Engineer: The site on this Aquitalea response regulatory domain-containing protein mixes greasy helical side chains with charged glutamates and neighbouring loops. How does a nanobody cover the hydrophobic parts without stranding the polar ones?

The target sequence is: MNESKILLVEDDAVSAMLMKKRLGATATVLHCATPQEFMQTATDYDPDIILMDIELGADMTGFNLVEWYRQQHGTAQIIFISSYDTAEVLSRIYACGGNDYILKPPRLDVLETKILEALEWRVMDALQSGSK

The starting nanobody is: DVQLQESGGGSVQAGGSLTLSCTASGLTYRILAMGWYRQAPGKERELIATIVGRGGIIYKDSVQGRFIITRDNTGDNTKSTVTLQMNRLKPEDTAVYYCNTIQGLSLKDTWGQGTRVTVSS

Predicted starting complex, target first:
């Protein structure tokens, strides 16, 4: 009935446009270019999936946004988009409340697989919790 | 786009068995969840059994151990079949049973037309 709702947090307009085009055939994609847009939007939009770029401009604010979102009791599955998969980066991804990551540049087939796995967890969790 | 073909159902006496079958076709993405709900007159539709992802199975408590859901994917991602074996049926199992699918990224629910199951005393 309803399409899955994806919130894409990405400061580069070209990358965001390409990602929306690739995913928009099968999911609703809302784009936030700034941390402020994310904080104003995330709760009311109530996404199933957040695609969070770690690098949002001059600092690494993706981790802080996810920490804030979880403090707001946000339950979306969060897939980070990362340039690196070093132990330090991975540790921060999961410590802040992220669920998975994909390396840049994201391959569509890998991204779709990760989104499907995340949606599986959400559906399983919702059905086990009873009526939603 | 997604089409559901339901079969099975009918009337049996308490203690009997029935098998329901549902085949989804026209799939663009993998089935994320597929299973059965039921609705008795005057009641809300309730989840009975579903298979999530590659193997998570959820049963309503009252059918656990009596109902068995299985899925047969033919290796063709455009088609999927689930079967609900209903054993030791009770009059309280009387309802219309609906096949339901959730297709991957779309999260779109597709519902079957419903299959009546009547369990008499």
């Amino acid at each position: 009935m309803n399409e899955s709702k994806i919130l894409l947090v990405e400061d580069d307009a070209v990358s965001a446009m390409l990602m929306k085009k690739r995913l928009g055939a099968t999911a609703t994609v809302l784009h936030c270019a700034t941390p402020q847009e994310f904080m104003q939007t995330a709760t009311d939009y109530d996404p199933d999936i957040i695609l969070m770029d770690i690098e949002l401009g001059a600092d690494m604010t993706g981790f802080n946004l996810v920490e804030w979102y979880r403090q707001q009791h946000g339950t979306a599955q969060i897939i980070f988009i990362s340039s690196y998969d070093t132990a330090e980066v991975l540790s921060r991804i999961y410590a802040c409340g992220g669920n998975d990551y994909i390396l840049k540049p994201p391959r569509l087939d890998v991204l779709e697989t990760k989104i499907l796995e995340a949606l599986e967890w959400r559906v399983m969790d919702a059905l086990q919790s009873g009526s939603k | 786009d997604v089409q559901l073909q339901e079969s099975g159902g009918g009337s049996v006496q308490a203690g009997g068995s029935l098998t329901l079958s549902c085949t989804a076709s026209g799939l663009t993405y993998r089935i994320l969840a597929m299973g059965w709900y039921r609705q008795a007159p005057g009641k809300e539709r309730e989840l009975i059994a579903t298979i999530v992802g590659r193997g998570g199975i959820i049963y309503k408590d009252s059918v656990q151990g009596r109902f068995i859901i299985t899925r047969d994917n033919t290796g063709d991602n455009t088609k999927s079949t689930v079967t609900l074996q209903m054993n030791r049926l009770k009059p309280e199992d009387t309802a219309v049973y609906y096949c339901n699918t959730i297709q991957g990224l779309s999260l779109k629910d597709t519902w079957g037309q419903g299959t009546r199951v009547t369990v008499s005393s």

Analyst: The structures and binding effects here are all computed, and none is a laboratory measurement. Numbering is sequential along each chain and follows no antibody scheme.

Engineer: Does the variant with V to I at position 52 in CDR2 and L to W at position 107 in CDR3 improve on the start?

Analyst: The start has no reliable pose, so its contacts are unknown. Predicted binding declines. The variant cannot be placed either, leaving the loss unexplained.

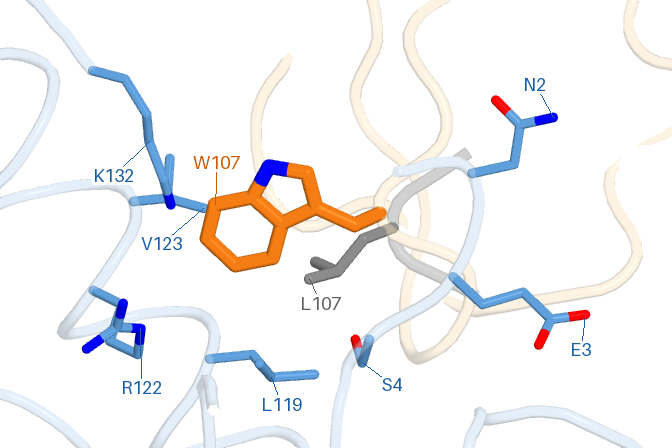
L to W at position 107, with the old side chain gray, the new one orange, and target residues including S4, L119 and V123 blue. These views use one predicted model apiece and draw its polar contacts as dashes; the text follows the consensus of the predictions, so the two can differ.

Engineer: In CDR3, do L to H at position 105, S to R at position 106 and L to S at position 107 do anything to binding?

Analyst: Yes, they weaken it in the model, again without a dependable pose. Losing two leucines may remove useful hydrophobic surface.

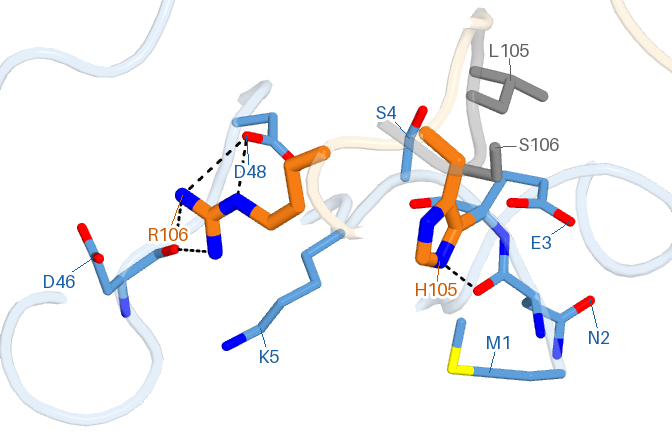
L to H at position 105 and S to R at position 106 near target E3, S4 and D48, with the old binder laid onto the new pose.

Engineer: Before I order R to S at position 30 in CDR1 with K to I at position 108 in CDR3, does the pair hurt?

Analyst: No, it is predicted to be essentially neutral, so the start stays. S30 grazes target L116, and I108 finds no lasting partner.

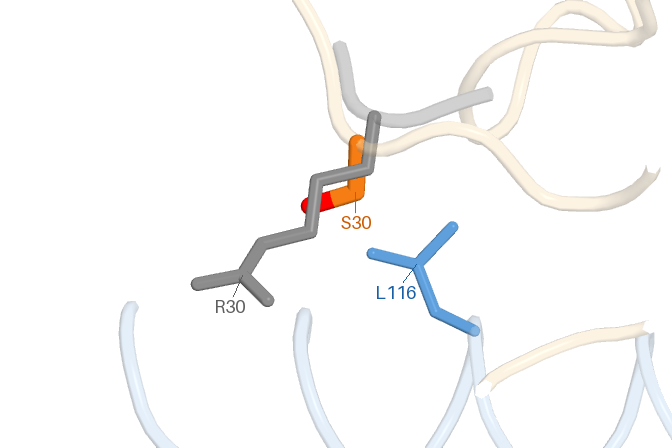
R to S at position 30 beside target L116.

Engineer: Would L to F at position 107 alone raise or lower binding?

Analyst: Lower it, the prediction says. There is no trustworthy pose to show why.

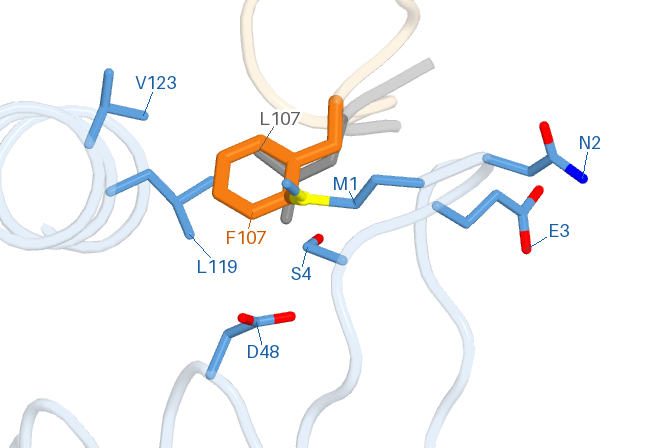
L to F at position 107 with target S4, L119 and V123.

Engineer: Characterise the effect of L to I at position 105.

Analyst: Favourable: predicted binding improves, making this the running best. I105 forms a backbone hydrogen bond to target S4 and rests against target E112, I115, L116 and L119. Isoleucine branches closer to the backbone than leucine, a shape that may fit this helical face better.

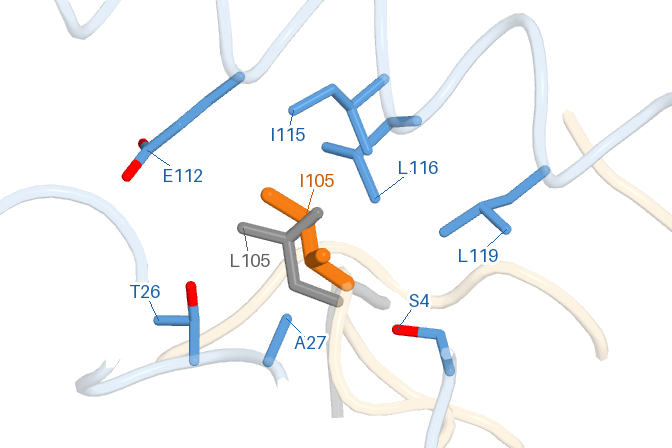
L to I at position 105 with target S4, E112, I115, L116 and L119.

Engineer: Binder I58 in CDR2 lies against target M124, L127 and Q128. Does I to S at position 58 improve on the running best?

Analyst: No, predicted binding falls sharply, and the pose becomes uncertain. Small, polar serine probably cannot cover that largely hydrophobic patch.

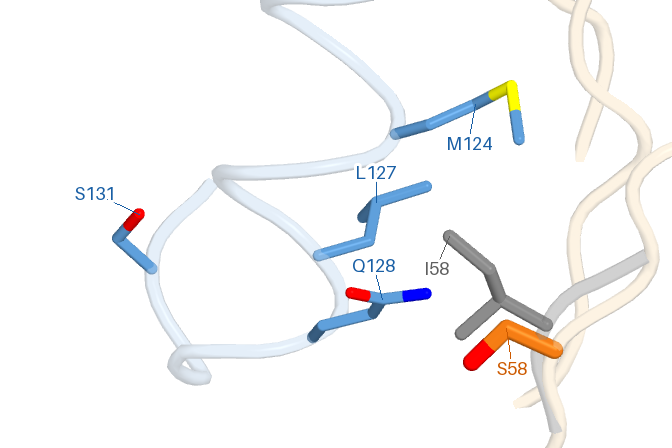
I to S at position 58 with target M124, L127 and Q128.

Engineer: Binder R30 leans on target L116, G56 in CDR2 brushes target M124, and D109 in CDR3 touches target M1 and hydrogen bonds to its backbone. Do R to H at position 30, G to T at position 56 and D to E at position 109 make any difference?

Analyst: Yes, they strengthen modelled binding, and all three join the running best. H30 keeps target L116, T56 settles against target M124, and E109 only skims target M1. Better cover of the target's M124 may outweigh the lost hydrogen bond, but no change is isolated.

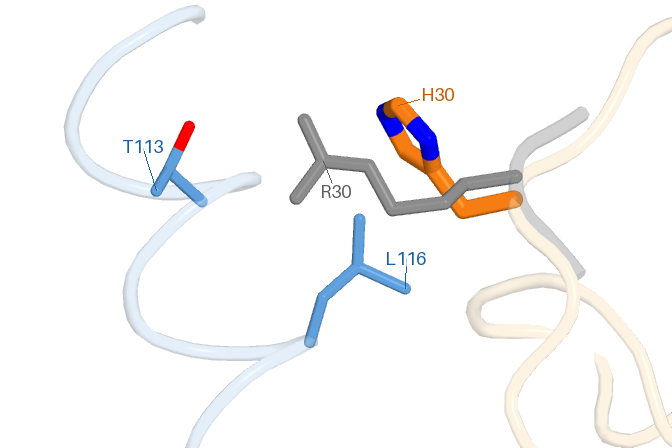
R to H at position 30 with target T113 and L116.

Engineer: Binder L32 in CDR1 contacts target L116, while G104 in CDR3 just reaches target L116 and L119. Would L to F at position 32 with G to N at position 104 hurt?

Analyst: Yes, predicted binding suffers badly, and no clear pose emerges. Both changes add bulk, so either could crowd the helix.

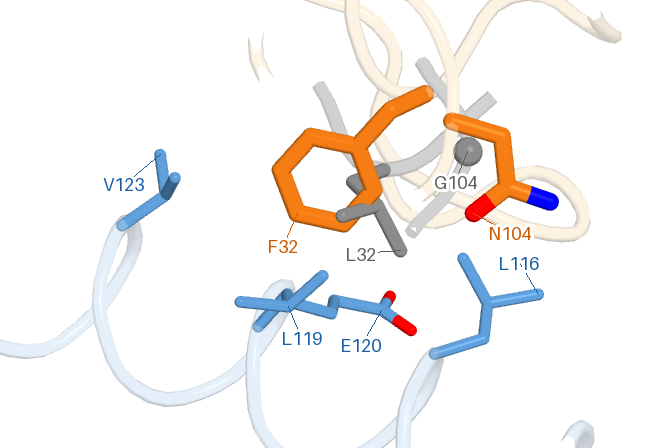
L to F at position 32 and G to N at position 104 with target L116, L119 and E120.

Engineer: Binder L107 sits against target S4 and L119. Would L to D at position 107 be expected to raise or lower binding?

Analyst: Lower it, most likely by a lot. The pose is unresolved, but putting a carboxylate beside the target's L119 would plausibly cost both hydration and hydrophobic contact.

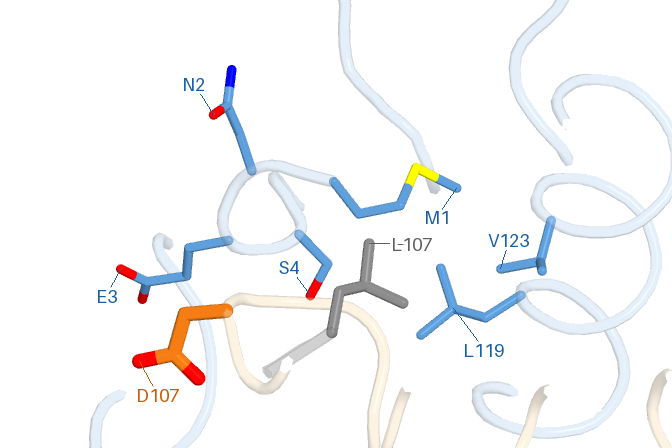
L to D at position 107 near target S4 and L119, with the variant laid onto the earlier design's pose.

Engineer: Binder Y59 in CDR2 grazes target S131, and binder G104 grazes target L116 and L119. Characterise Y to H at position 59 with G to F at position 104.

Analyst: Strongly unfavourable: computed binding drops, with no reliable placement. Both variants replacing binder G104 fare poorly, suggesting a need for glycine's small size or flexibility, though each carries another change.

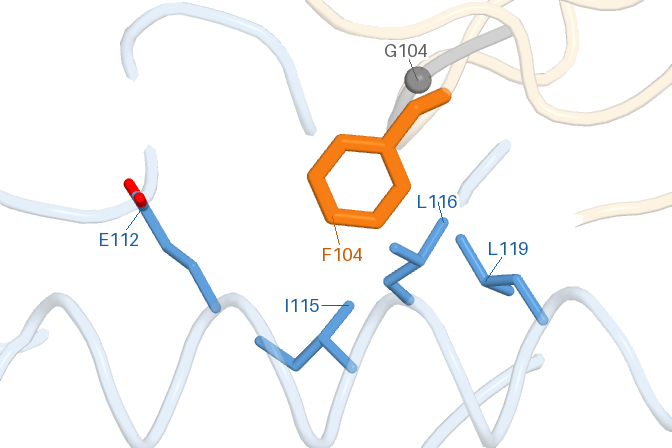
G to F at position 104 with target E112, I115, L116 and L119.

Engineer: Take H to R at position 30, A to S at position 33 in CDR1, and I to L at position 105. H30 touches target L116, and A33 skims target V123 and L127. I105 contacts target T26, E112, I115, L116 and L119, besides bonding to target S4. Does binding improve?

Analyst: No, it is predicted to decline. R30 keeps its contact and adds a salt bridge to target E120, while S33 sits much as alanine does. L105 keeps the backbone bond but loses target E112 and L119, and binder L107 also loses target L119. That thinner packing may outweigh the salt bridge.

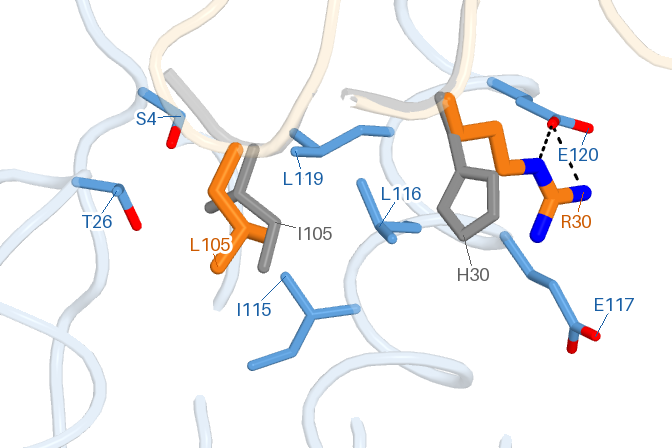
I to L at position 105 and H to R at position 30 with target T26, L116, L119 and E120.

Engineer: Does L to W at position 32, where leucine meets target L116, affect binding at all?

Analyst: Yes, it greatly weakens predicted binding and leaves the pose in doubt. Together with the phenylalanine variant, this suggests little room for an aromatic ring.

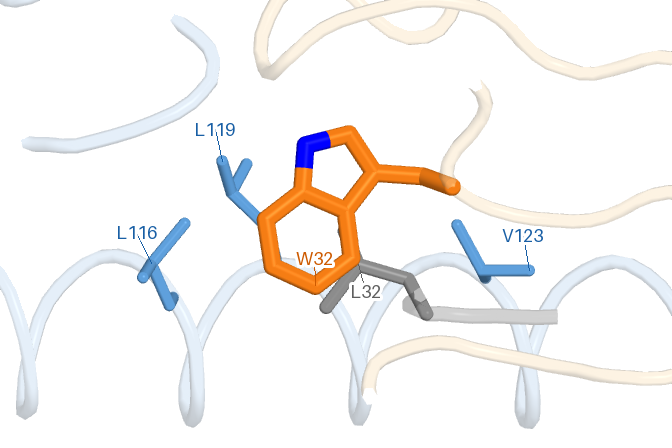
L to W at position 32 with target L116, L119 and V123.

Engineer: Binder I105 sits between target T26 and the helix carrying L116, while binder E109 brushes target M1. Before I order I to L at position 105 with E to Y at position 109, do they hurt?

Analyst: Yes, modelled binding suffers heavily, with no settled pose. Leucine again accompanies a poorer result than isoleucine, but the tyrosine may share the blame.

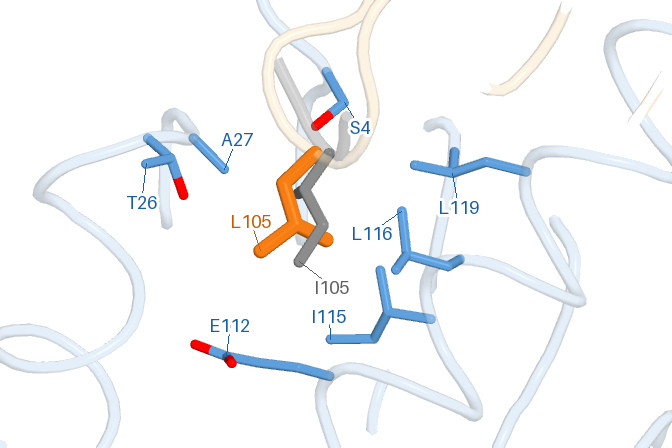
I to L at position 105 with target T26, E112, I115, L116 and L119.

Engineer: On the present running best, binder L107 contacts target S4 and L119. Would L to F at position 107 raise or lower binding here?

Analyst: Lower it steeply, by prediction. Yet F107 keeps both partners and adds target M1 and V123, while binder L32 gains target L119. The contacts do not explain the loss, and touching more residues need not mean fitting better.

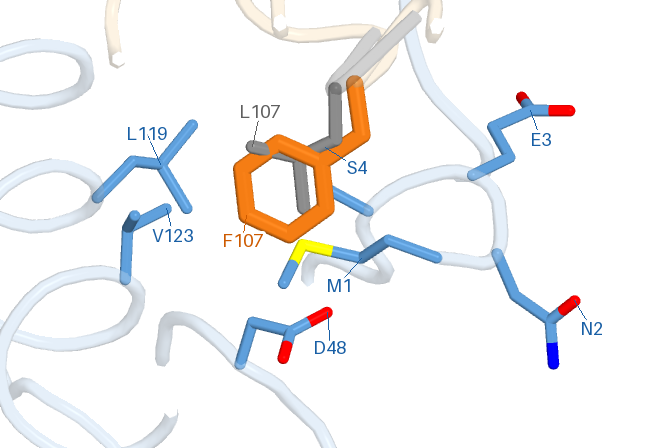
L to F at position 107 with target M1, S4, L119 and V123.

Engineer: Binder S106 shares a backbone-to-backbone hydrogen bond with target T26, and binder L107 rests on target S4 and L119. Characterise S to R at position 106 with L to V at position 107.

Analyst: Very unfavourable: predicted binding suffers, and the variant cannot be placed with confidence. Arginine may disturb the close backbone approach, or valine may be too short.

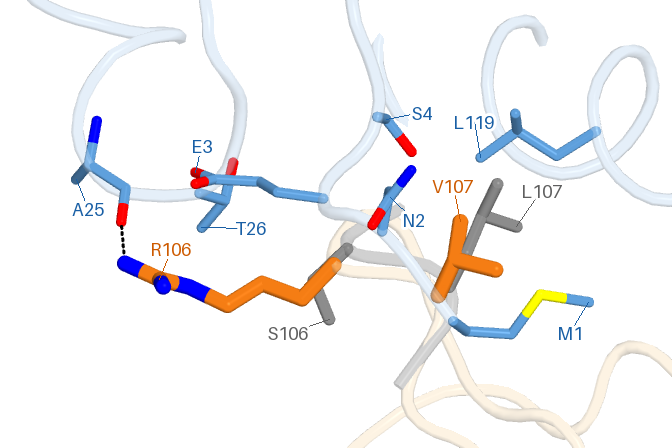
S to R at position 106 and L to V at position 107 with target E3, S4, T26 and L119.

Engineer: Binder V52 touches target M124, and binder I105 meets target S4, T26, E112, I115, L116 and L119. Do V to A at position 52 and I to M at position 105 improve on the running best?

Analyst: Yes, predicted binding improves, and both are kept. M105 retains those contacts, including the backbone bond, and reaches target L23. A52 touches target E120 as well as M124. Binder H30 gains a hydrogen bond to target E120, and binder T50 and R54 now meet target M124 and E117, respectively. Flexible methionine may reach deeper while alanine lets CDR2 sit closer, but their contributions cannot be separated.

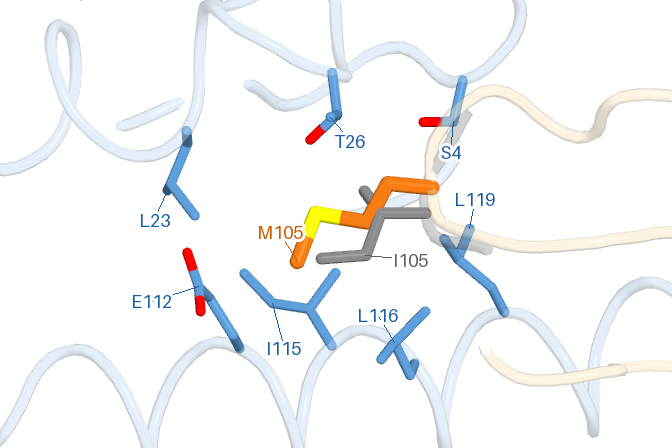
I to M at position 105 with target L23, T26, I115, L116 and L119.

Engineer: Which design is best overall?

Analyst: That one, which differs from the start by carrying H30, A52, T56, M105 and E109. It is predicted to bind far better than the start, with moderate confidence in its modelled interface.

Its sequence is: DVQLQESGGGSVQAGGSLTLSCTASGLTYHILAMGWYRQAPGKERELIATIAGRGTIIYKDSVQGRFIITRDNTGDNTKSTVTLQMNRLKPEDTAVYYCNTIQGMSLKETWGQGTRVTVSS

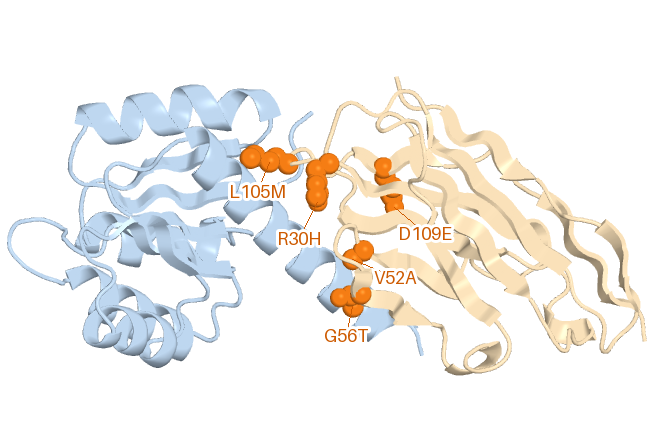
The whole final complex, with the target pale blue, the binder pale orange, and side chains that differ from the start as orange spheres.

Engineer: What does this target want from a binder?

Analyst: The predictions favour nonaromatic hydrophobic side chains on two patches. Around target I115, L116 and L119, binder position 105 does better with isoleucine than leucine, and better again with methionine when paired with A52. Leucine remains preferred at binder positions 32 and 107. Further along the helix, target M124 and L127 call for binder I58, supported by framework L47 and the compact T50, A52 and T56.

Polar contacts border those patches. Binder H30 hydrogen bonds to target E120, binder R54 forms a salt bridge with target E117, and binder K60 bonds to the backbone of target K132. Backbone hydrogen bonds tie binder positions 105 and 106 to target E3, S4 and T26.

In the binder, the predictions argue against serine at 58, aspartate at 107 and aromatic rings at 32 or 107. More tentatively, since their replacements come only alongside other changes, they favour leaving G104 and S106 alone.